# Side-chain requirements for a minibinder against a bacterial transcriptional repressor

The site on this bacterial transcriptional repressor sets leucine, valine and tyrosine side chains among arginines, glutamates and exposed backbone. A binder has to cover the nonpolar surface while accommodating charges of both signs beside it.

Target sequence: MPELNGEEQQKTRWLDQLKAHGYRMTRPRQAVVEAILGDPTHWRPEQVFERARRTYPNLGLVTVYRTLELLQKLGLIRRVHMERGCRSYTLASQEHSHQLICRDCGRVEEFSECDLLETVERLAKRTGYSIEAHWLELLGRCPACLVAG

Starting design, a helical minibinder of 92 residues: GFERMARRSIRRARRALRRARDPRERRALQEAIGSLEFLLESDDVELKIENGGSYLVQFARALVNAGPDAAQEWKDAIRAVMRAIRHFLRAQ

A model of the two together, with the target as the first chain:
Amino acid sequence: MPELNGEEQQKTRWLDQLKAHGYRMTRPRQAVVEAILGDPTHWRPEQVFERARRTYPNLGLVTVYRTLELLQKLGLIRRVHMERGCRSYTLASQEHSHQLICRDCGRVEEFSECDLLETVERLAKRTGYSIEAHWLELLGRCPACLVAG
Amino acid sequence: GFERMARRSIRRARRALRRARDPRERRALQEAIGSLEFLLESDDVELKIENGGSYLVQFARALVNAGPDAAQEWKDAIRAVMRAIRHFLRAQ
């Protein structure tokens, strides 16, 4: 049960941050937060809506969009951009995130790369910046889409 | 432009909501009002585009499912909201 305890801890932190910034924690908003944290890899707003409606059937679609806007403003989620305007989101809990994104099917794959960290360090030294976070999204075509076409 | 059109459509939807008795018709009007309010209030253009597109599909389905017997005032209010959303989306 550690994964369930960790999810509940993260939910509590998110709800506390919303309250600390003056936002009311209504039951519809809580249902949206729970839907996000129950399957946090990457998702589209409609998937969140469908999942949250299972626990709060009267949920309005606009509540999902308002909640996503708030979570993004607080830095708790971030948008994953794609060429065709398909938009999805992922948790922003990592100080860095490295993703491969298929422009054809929207598949997202996370990767780790030591050479990127070296590049960030060189850039910090060259510019004098204290770099606090970075995100890298590489857009291309996955092996399945390359074979299909 | 859009702001004036949206506020007119919200007013029309509120009038229709006062008279609507069917729970599904009432819910659609509440969603219609909420959708335009989000387009007026949000600073996130990408979320506004996604919200608007999703609602156009939802309202089109609501009009089809309501059939010929639904109140004309309700249909006109939903169509006015859809026109405002389409106007917003075309400007993007």

All structures and binding outcomes here are computed, with no affinity measurements behind them. Each mutant is built on the running best and compared with it. Residues belong to the binder unless assigned to the target.

## Ile49 to Glu

Ile49, in helix 3, has no steady contact with the target. Should Glu replace it, the target is predicted to be held more weakly. The mutant yields no reliable pose, so contacts cannot explain the loss, although the new charge may disturb the binder's own packing. Ile49 stays.

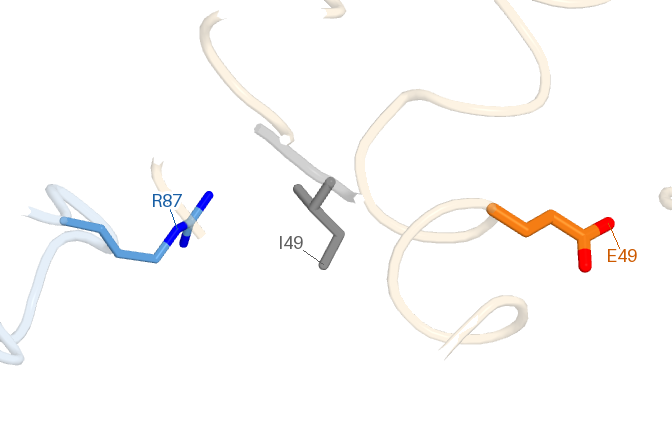
Ile49 to Glu, overlaid on the earlier pose near target Arg87, with the old side chain gray, the new one orange and target residues blue. Throughout, dashed lines are the polar contacts of just the one model drawn; the text counts only contacts that most of the models share.

## Glu31 to Tyr and Glu46 to Trp

Glu31, in helix 2, rests against target Gly60 and hydrogen-bonds to the backbone of target Leu61. Glu46, in helix 3, contacts target Arg79 and Arg87, forming a salt bridge with the former. For this double mutant, predicted affinity falls. Its placement is uncertain, and both glutamates are retained. Aromatic rings may be poor substitutes for carboxylates facing backbone and arginines, but neither mutation can be blamed alone.

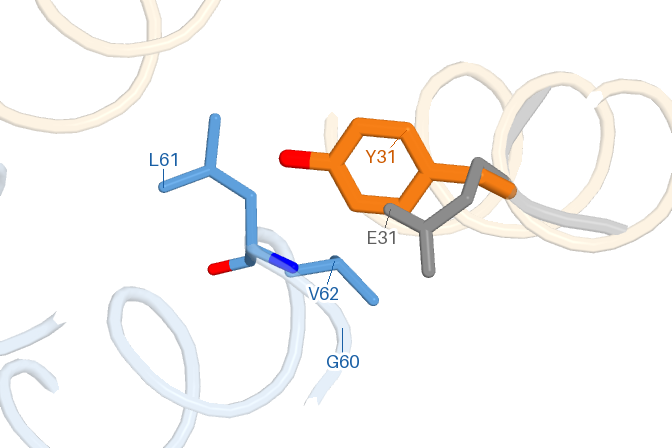
Glu31 to Tyr, overlaid on the earlier pose beside target Gly60, Leu61 and Val62.

## Asn51 to Leu

Asn51, in helix 3, lies against target Tyr65. Grafting Leu into this position greatly improves the modelled grip, and the mutant becomes the running best. Leu51 contacts both Val62 and Tyr65 of the target. Phe38 also reaches target Glu69, while Ser54 loses its hydrogen bond to target Tyr65. Removing a polar amide from this nonpolar patch may matter as much as the added packing.

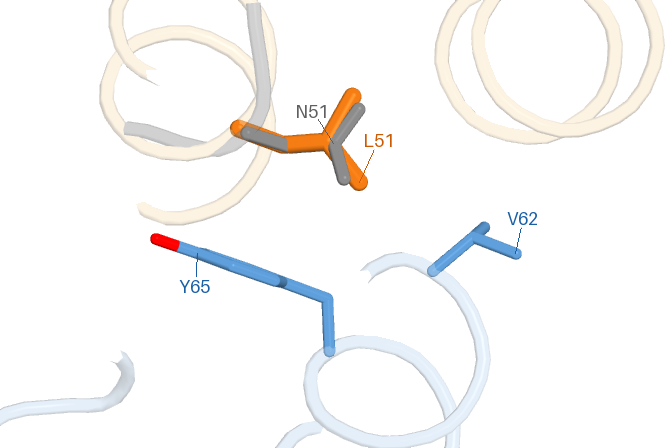
Asn51 to Leu, with target Val62 and Tyr65.

## Arg27 to Phe and Glu50 to Gly

Arg27, in helix 2, hydrogen-bonds to the backbone of target Asn58 and Leu59. Glu50, in helix 3, lies against target Tyr65 and Arg87. The pair gives a predicted affinity gain, and both mutations are carried forward. Phe27 only grazes the target loop from Asn58 to Gly60, and Gly50 hardly meets target Tyr65, so new contacts do not explain the gain. Relief of repulsion is possible, since Glu50 sits near target Glu46 in the starting design, but the two effects are not separated.

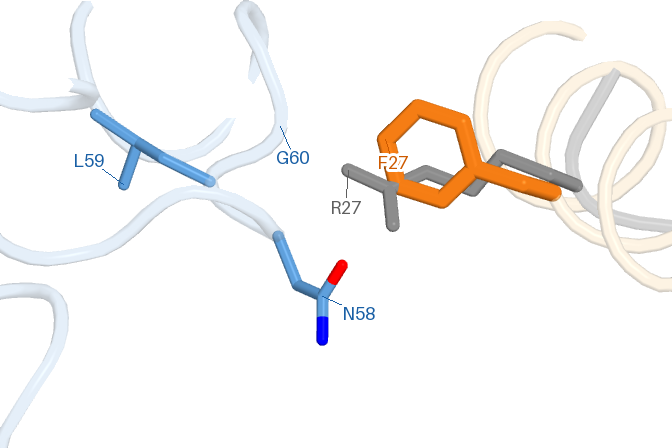
Arg27 to Phe, with target Asn58, Leu59 and Gly60.

## Asp44 to Tyr and Tyr55 to Lys

Asp44, in the loop between helices 2 and 3, hydrogen-bonds to target Gln72 and pairs with target Arg79. Tyr55, in helix 3, covers target Leu61 and Val62 and hydrogen-bonds to the latter's backbone. Should both mutations be adopted, the target is expected to be held far more weakly. No dependable pose emerges, and neither is kept. A lysine charge against nonpolar surface and the lost salt bridge are both plausible causes.

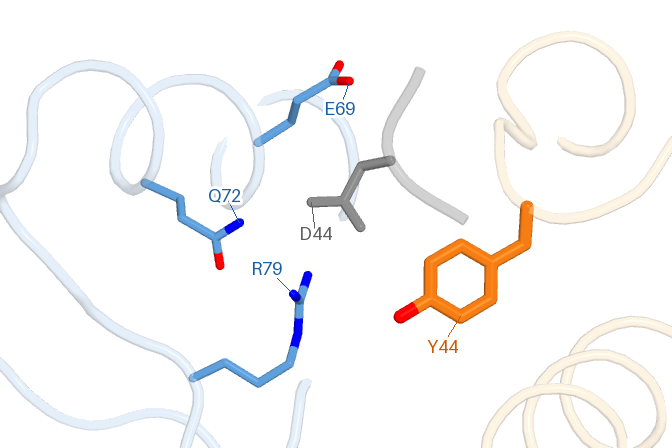
Asp44 to Tyr, overlaid on the earlier pose near target Glu69, Gln72 and Arg79.

## Tyr55 to Phe

This mutation removes the hydroxyl from the ring that covers target Leu61 and Val62. For the Phe55 mutant, computed affinity stays about level. The ring keeps both contacts but loses the backbone hydrogen bond, which therefore appears dispensable. Phe38 and Leu51 also lose touch with target Val62. The running best keeps Tyr55.

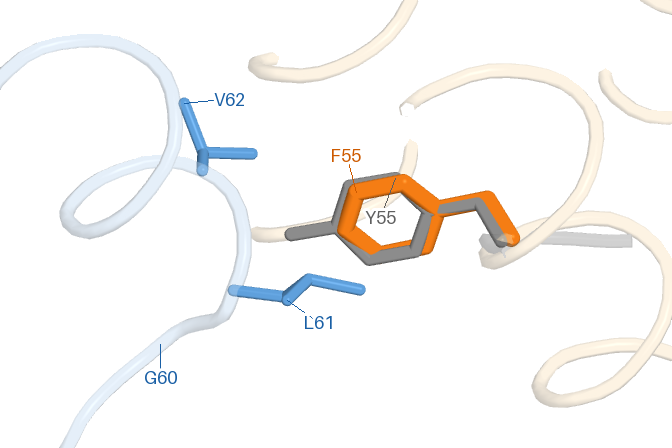
Tyr55 to Phe, with target Gly60, Leu61 and Val62.

## Gly50 to Ser

Gly50 makes only glancing contact with target Tyr65. Placing Ser here leaves the predicted grip essentially unchanged. Ser50 lies against that tyrosine and hydrogen-bonds to it, but the bond may simply replace one made with water. Gly50 remains.

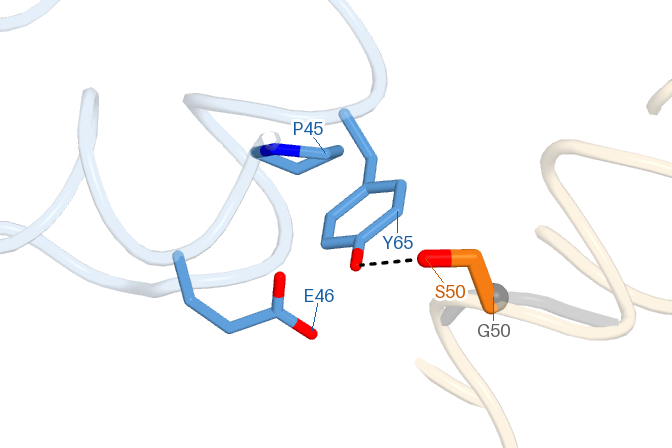
Gly50 to Ser, with target Pro45, Glu46 and Tyr65.

## Leu51 to Gly and Tyr55 to Met

Leu51 contacts target Val62 and Tyr65, and Tyr55 covers target Leu61 and Val62. The double mutant is near parity in predicted affinity and is not adopted. Gly51 scarcely reaches target Tyr65, and Met55 rests on target Val62. Elsewhere, Leu47 meets target Leu68, and Glu31 and Ser54 gain hydrogen bonds to the target. These may offset the lost packing, or position 51 may benefit more from lacking the amide than from leucine's bulk.

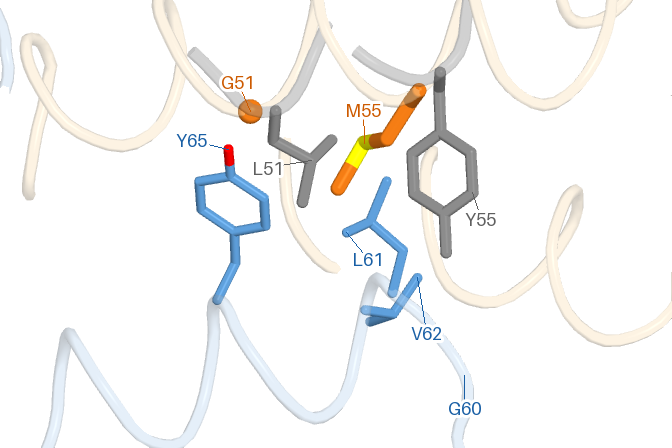
Leu51 to Gly and Tyr55 to Met, with target Gly60, Leu61, Val62 and Tyr65.

## Gln58 to Val

Gln58, in helix 3, just brushes target Leu61. Should Val replace it, the target is predicted to be held about equally tightly. Val58 makes no persistent contact, suggesting that this position is peripheral. Gln58 stays.

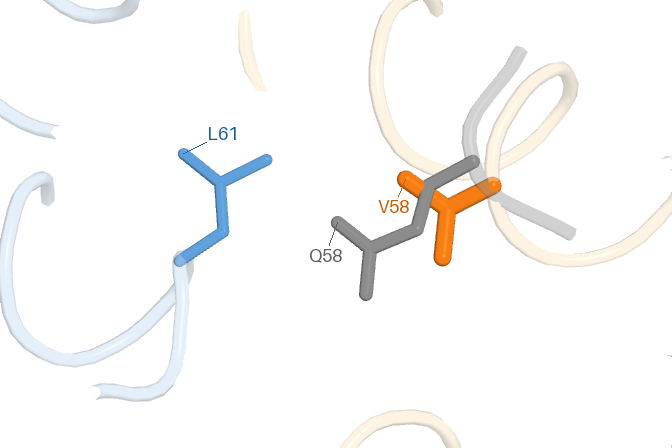
Gln58 to Val, with target Leu61.

## Ser42 to Arg

Ser42, in the loop after helix 2, hydrogen-bonds to target Glu69. For the Arg42 mutant, predicted affinity falls sharply. Arg42 forms a salt bridge with target Glu69 but also approaches target Arg66, which loses its salt bridge to Glu41. The hydrogen bond from Asp44 to target Gln72 disappears too. Repulsion and crowding probably outweigh the new ion pair, and Ser42 is retained.

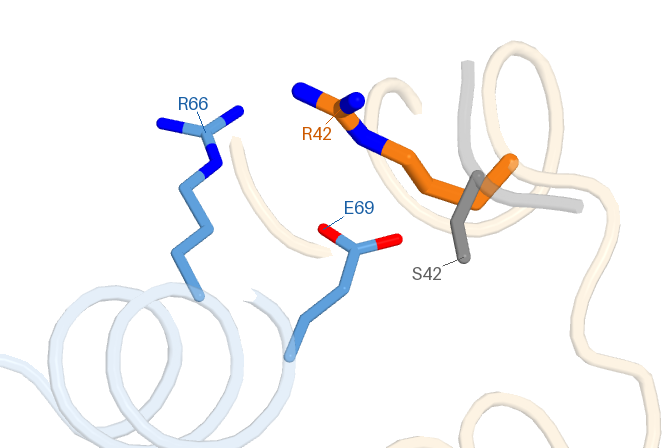
Ser42 to Arg, with target Arg66 and Glu69.

## Glu46 to Asp

In the running best, Glu46 lies along target Arg79 and forms a salt bridge with target Arg87. Shortening it to Asp leaves the modelled grip about the same. Asp46 still pairs with target Arg87, suggesting that either acid can serve at this basic patch. Glu46 remains.

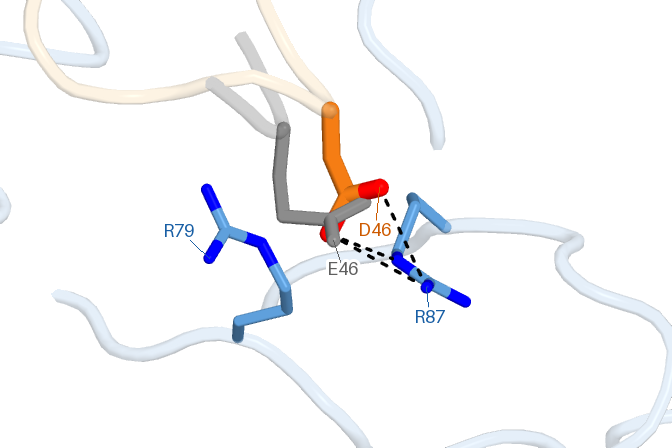
Glu46 to Asp, with target Arg79 and Arg87.

## Gly34 to Met

Gly34, in helix 2, is in marginal contact with target Val62 and Arg66. The Met34 mutant shows approximate parity in computed affinity. Its side chain settles against target Val62, but the cost of ordering a flexible methionine may cancel the benefit. Gly34 stays.

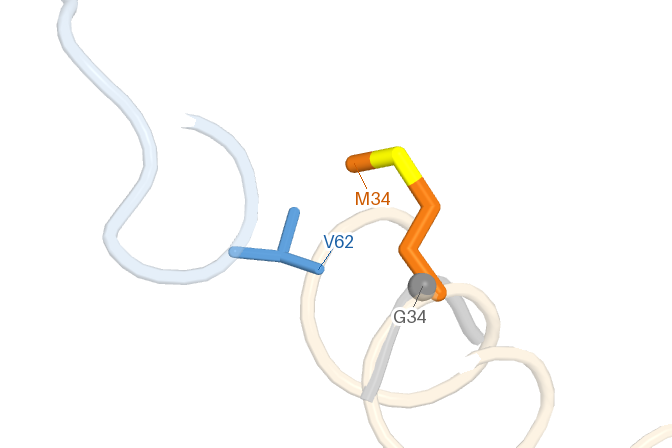
Gly34 to Met, with target Val62.

## Phe38 to Trp

Phe38, in helix 2, sits among target Val62, Tyr65, Arg66 and Glu69. Should Trp be adopted, the target is predicted to be held far more weakly. Trp38 keeps these neighbours and adds a hydrogen bond to target Glu69, so the contacts do not account for the loss. The larger ring may strain a close fit. Phe38 is retained.

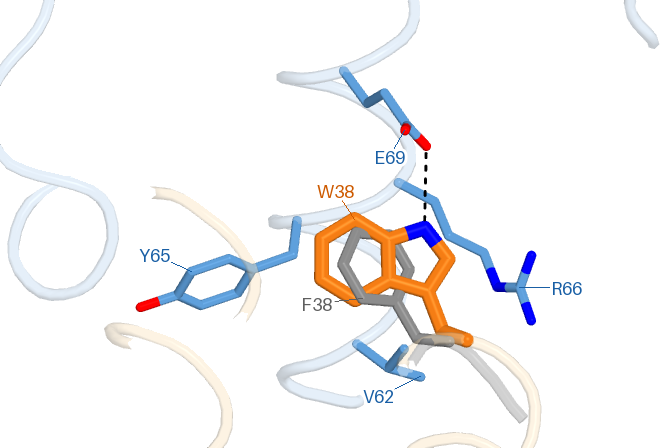
Phe38 to Trp, with target Val62, Tyr65, Arg66 and Glu69.

## Tyr55 to Ala

Tyr55 spans target Leu61 and Val62, and alanine reduces it to a methyl group. Grafting Ala55 onto the running best greatly loosens its predicted grip. The mutant cannot be placed with confidence and is set aside. Alanine is probably too short to cover this nonpolar surface.

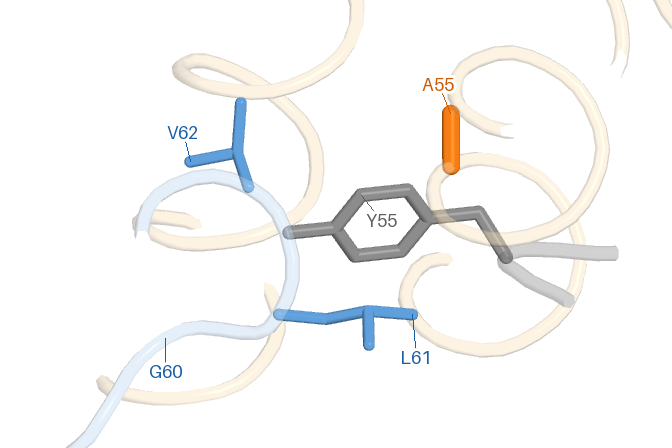
Tyr55 to Ala, overlaid on the earlier pose beside target Gly60, Leu61 and Val62.

## Tyr55 to Gln

Here a flexible, neutral amide replaces the ring over target Leu61 and Val62. The result is a predicted affinity gain, and the mutant becomes the running best. Gln55 contacts only target Leu61. Target Val62 loses Phe38 and Leu51 but gains contact with Glu31, including a backbone hydrogen bond, while Phe27 settles onto target Gly60. Glutamine may be long enough to cover the target leucine yet slim enough to let helix 2 seat differently.

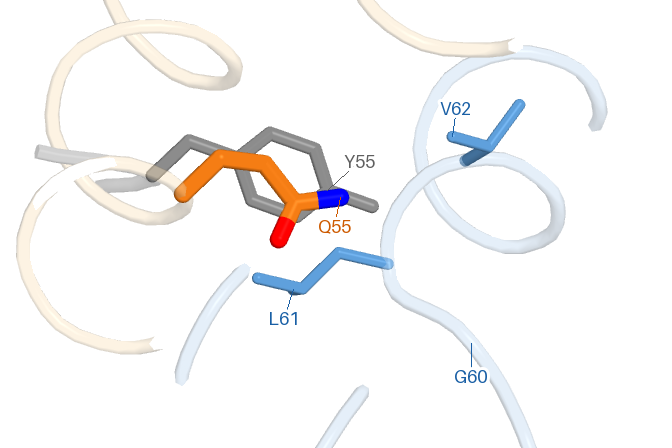
Tyr55 to Gln, with target Gly60, Leu61 and Val62.

## Asp44 to Val

Asp44 still hydrogen-bonds to target Gln72 and forms a salt bridge with target Arg79. For the Val44 mutant, expected affinity stays about level, and Asp44 remains. Val44 merely skims target Glu69 and Gln72, so the lost polar links appear to contribute little. This hints that Lys55 drives the loss in the earlier double mutant, although Tyr44 is untested alone.

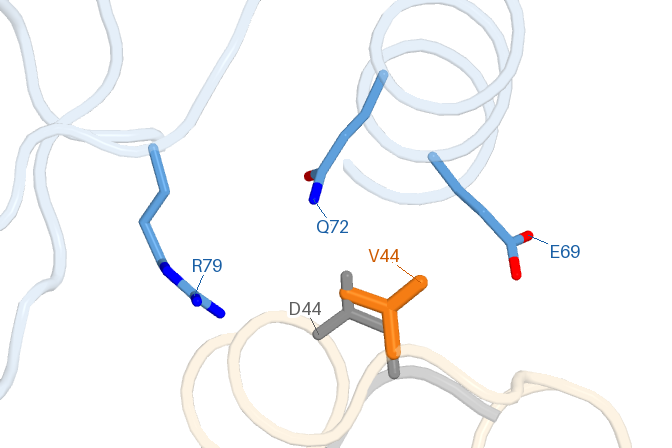
Asp44 to Val, with target Glu69, Gln72 and Arg79.

## Glu37 to Gln and Ser54 to Tyr

Glu37, in helix 2, grazes target Arg66, and Ser54, in helix 3, hydrogen-bonds to target Glu46. Adding both mutations leaves the predicted grip about unchanged, and neither is kept. Gln37 stays marginal, while Tyr54 lies against target Glu46, Phe49 and Leu61. This packing may be offset by the loss of the serine's hydrogen bond and of that between the Gly50 backbone and target Tyr65.

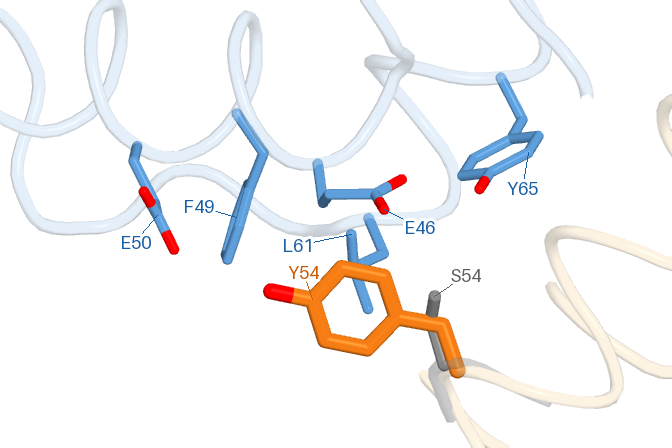
Ser54 to Tyr, with the target's Glu46, Phe49, Glu50, Leu61 and Tyr65.

## Final design and predicted preferences of the site

The best design overall carries Arg27 to Phe, Glu50 to Gly, Asn51 to Leu and Tyr55 to Gln. It is predicted to bind far better than the starting design, with a confidently modelled interface.

Final sequence: GFERMARRSIRRARRALRRARDPRERFALQEAIGSLEFLLESDDVELKIGLGGSQLVQFARALVNAGPDAAQEWKDAIRAVMRAIRHFLRAQ

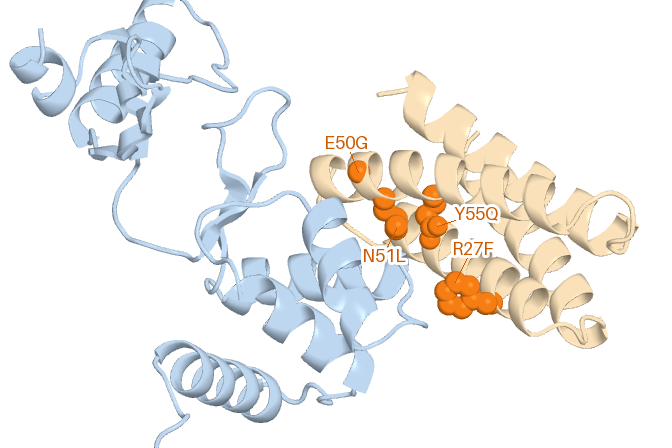
The final complex, with the target pale blue, the binder pale orange and side chains that differ from the start as orange spheres.

The predictions favor a nonpolar core of Phe38, Leu47 and Leu51 around target Tyr65, with leucine much preferred to asparagine at position 51. At position 55 they favor an uncharged side chain long enough to reach target Leu61 or Val62, and glutamine does best among those tried. Phe27 and Gly50 are favored as a pair.

Around this core, the models support Glu31 against the target backbone, Glu41 opposite target Arg66, a small polar Ser42 beside target Glu69, and an acid at position 46 near target Arg79 and Arg87. Positions 34, 44 and 58 tolerate the single mutations tried, and extra contacts alone do not assure a predicted gain. The predictions argue against a charge at position 49 and, most strongly, against tryptophan at 38, arginine at 42 and alanine at 55.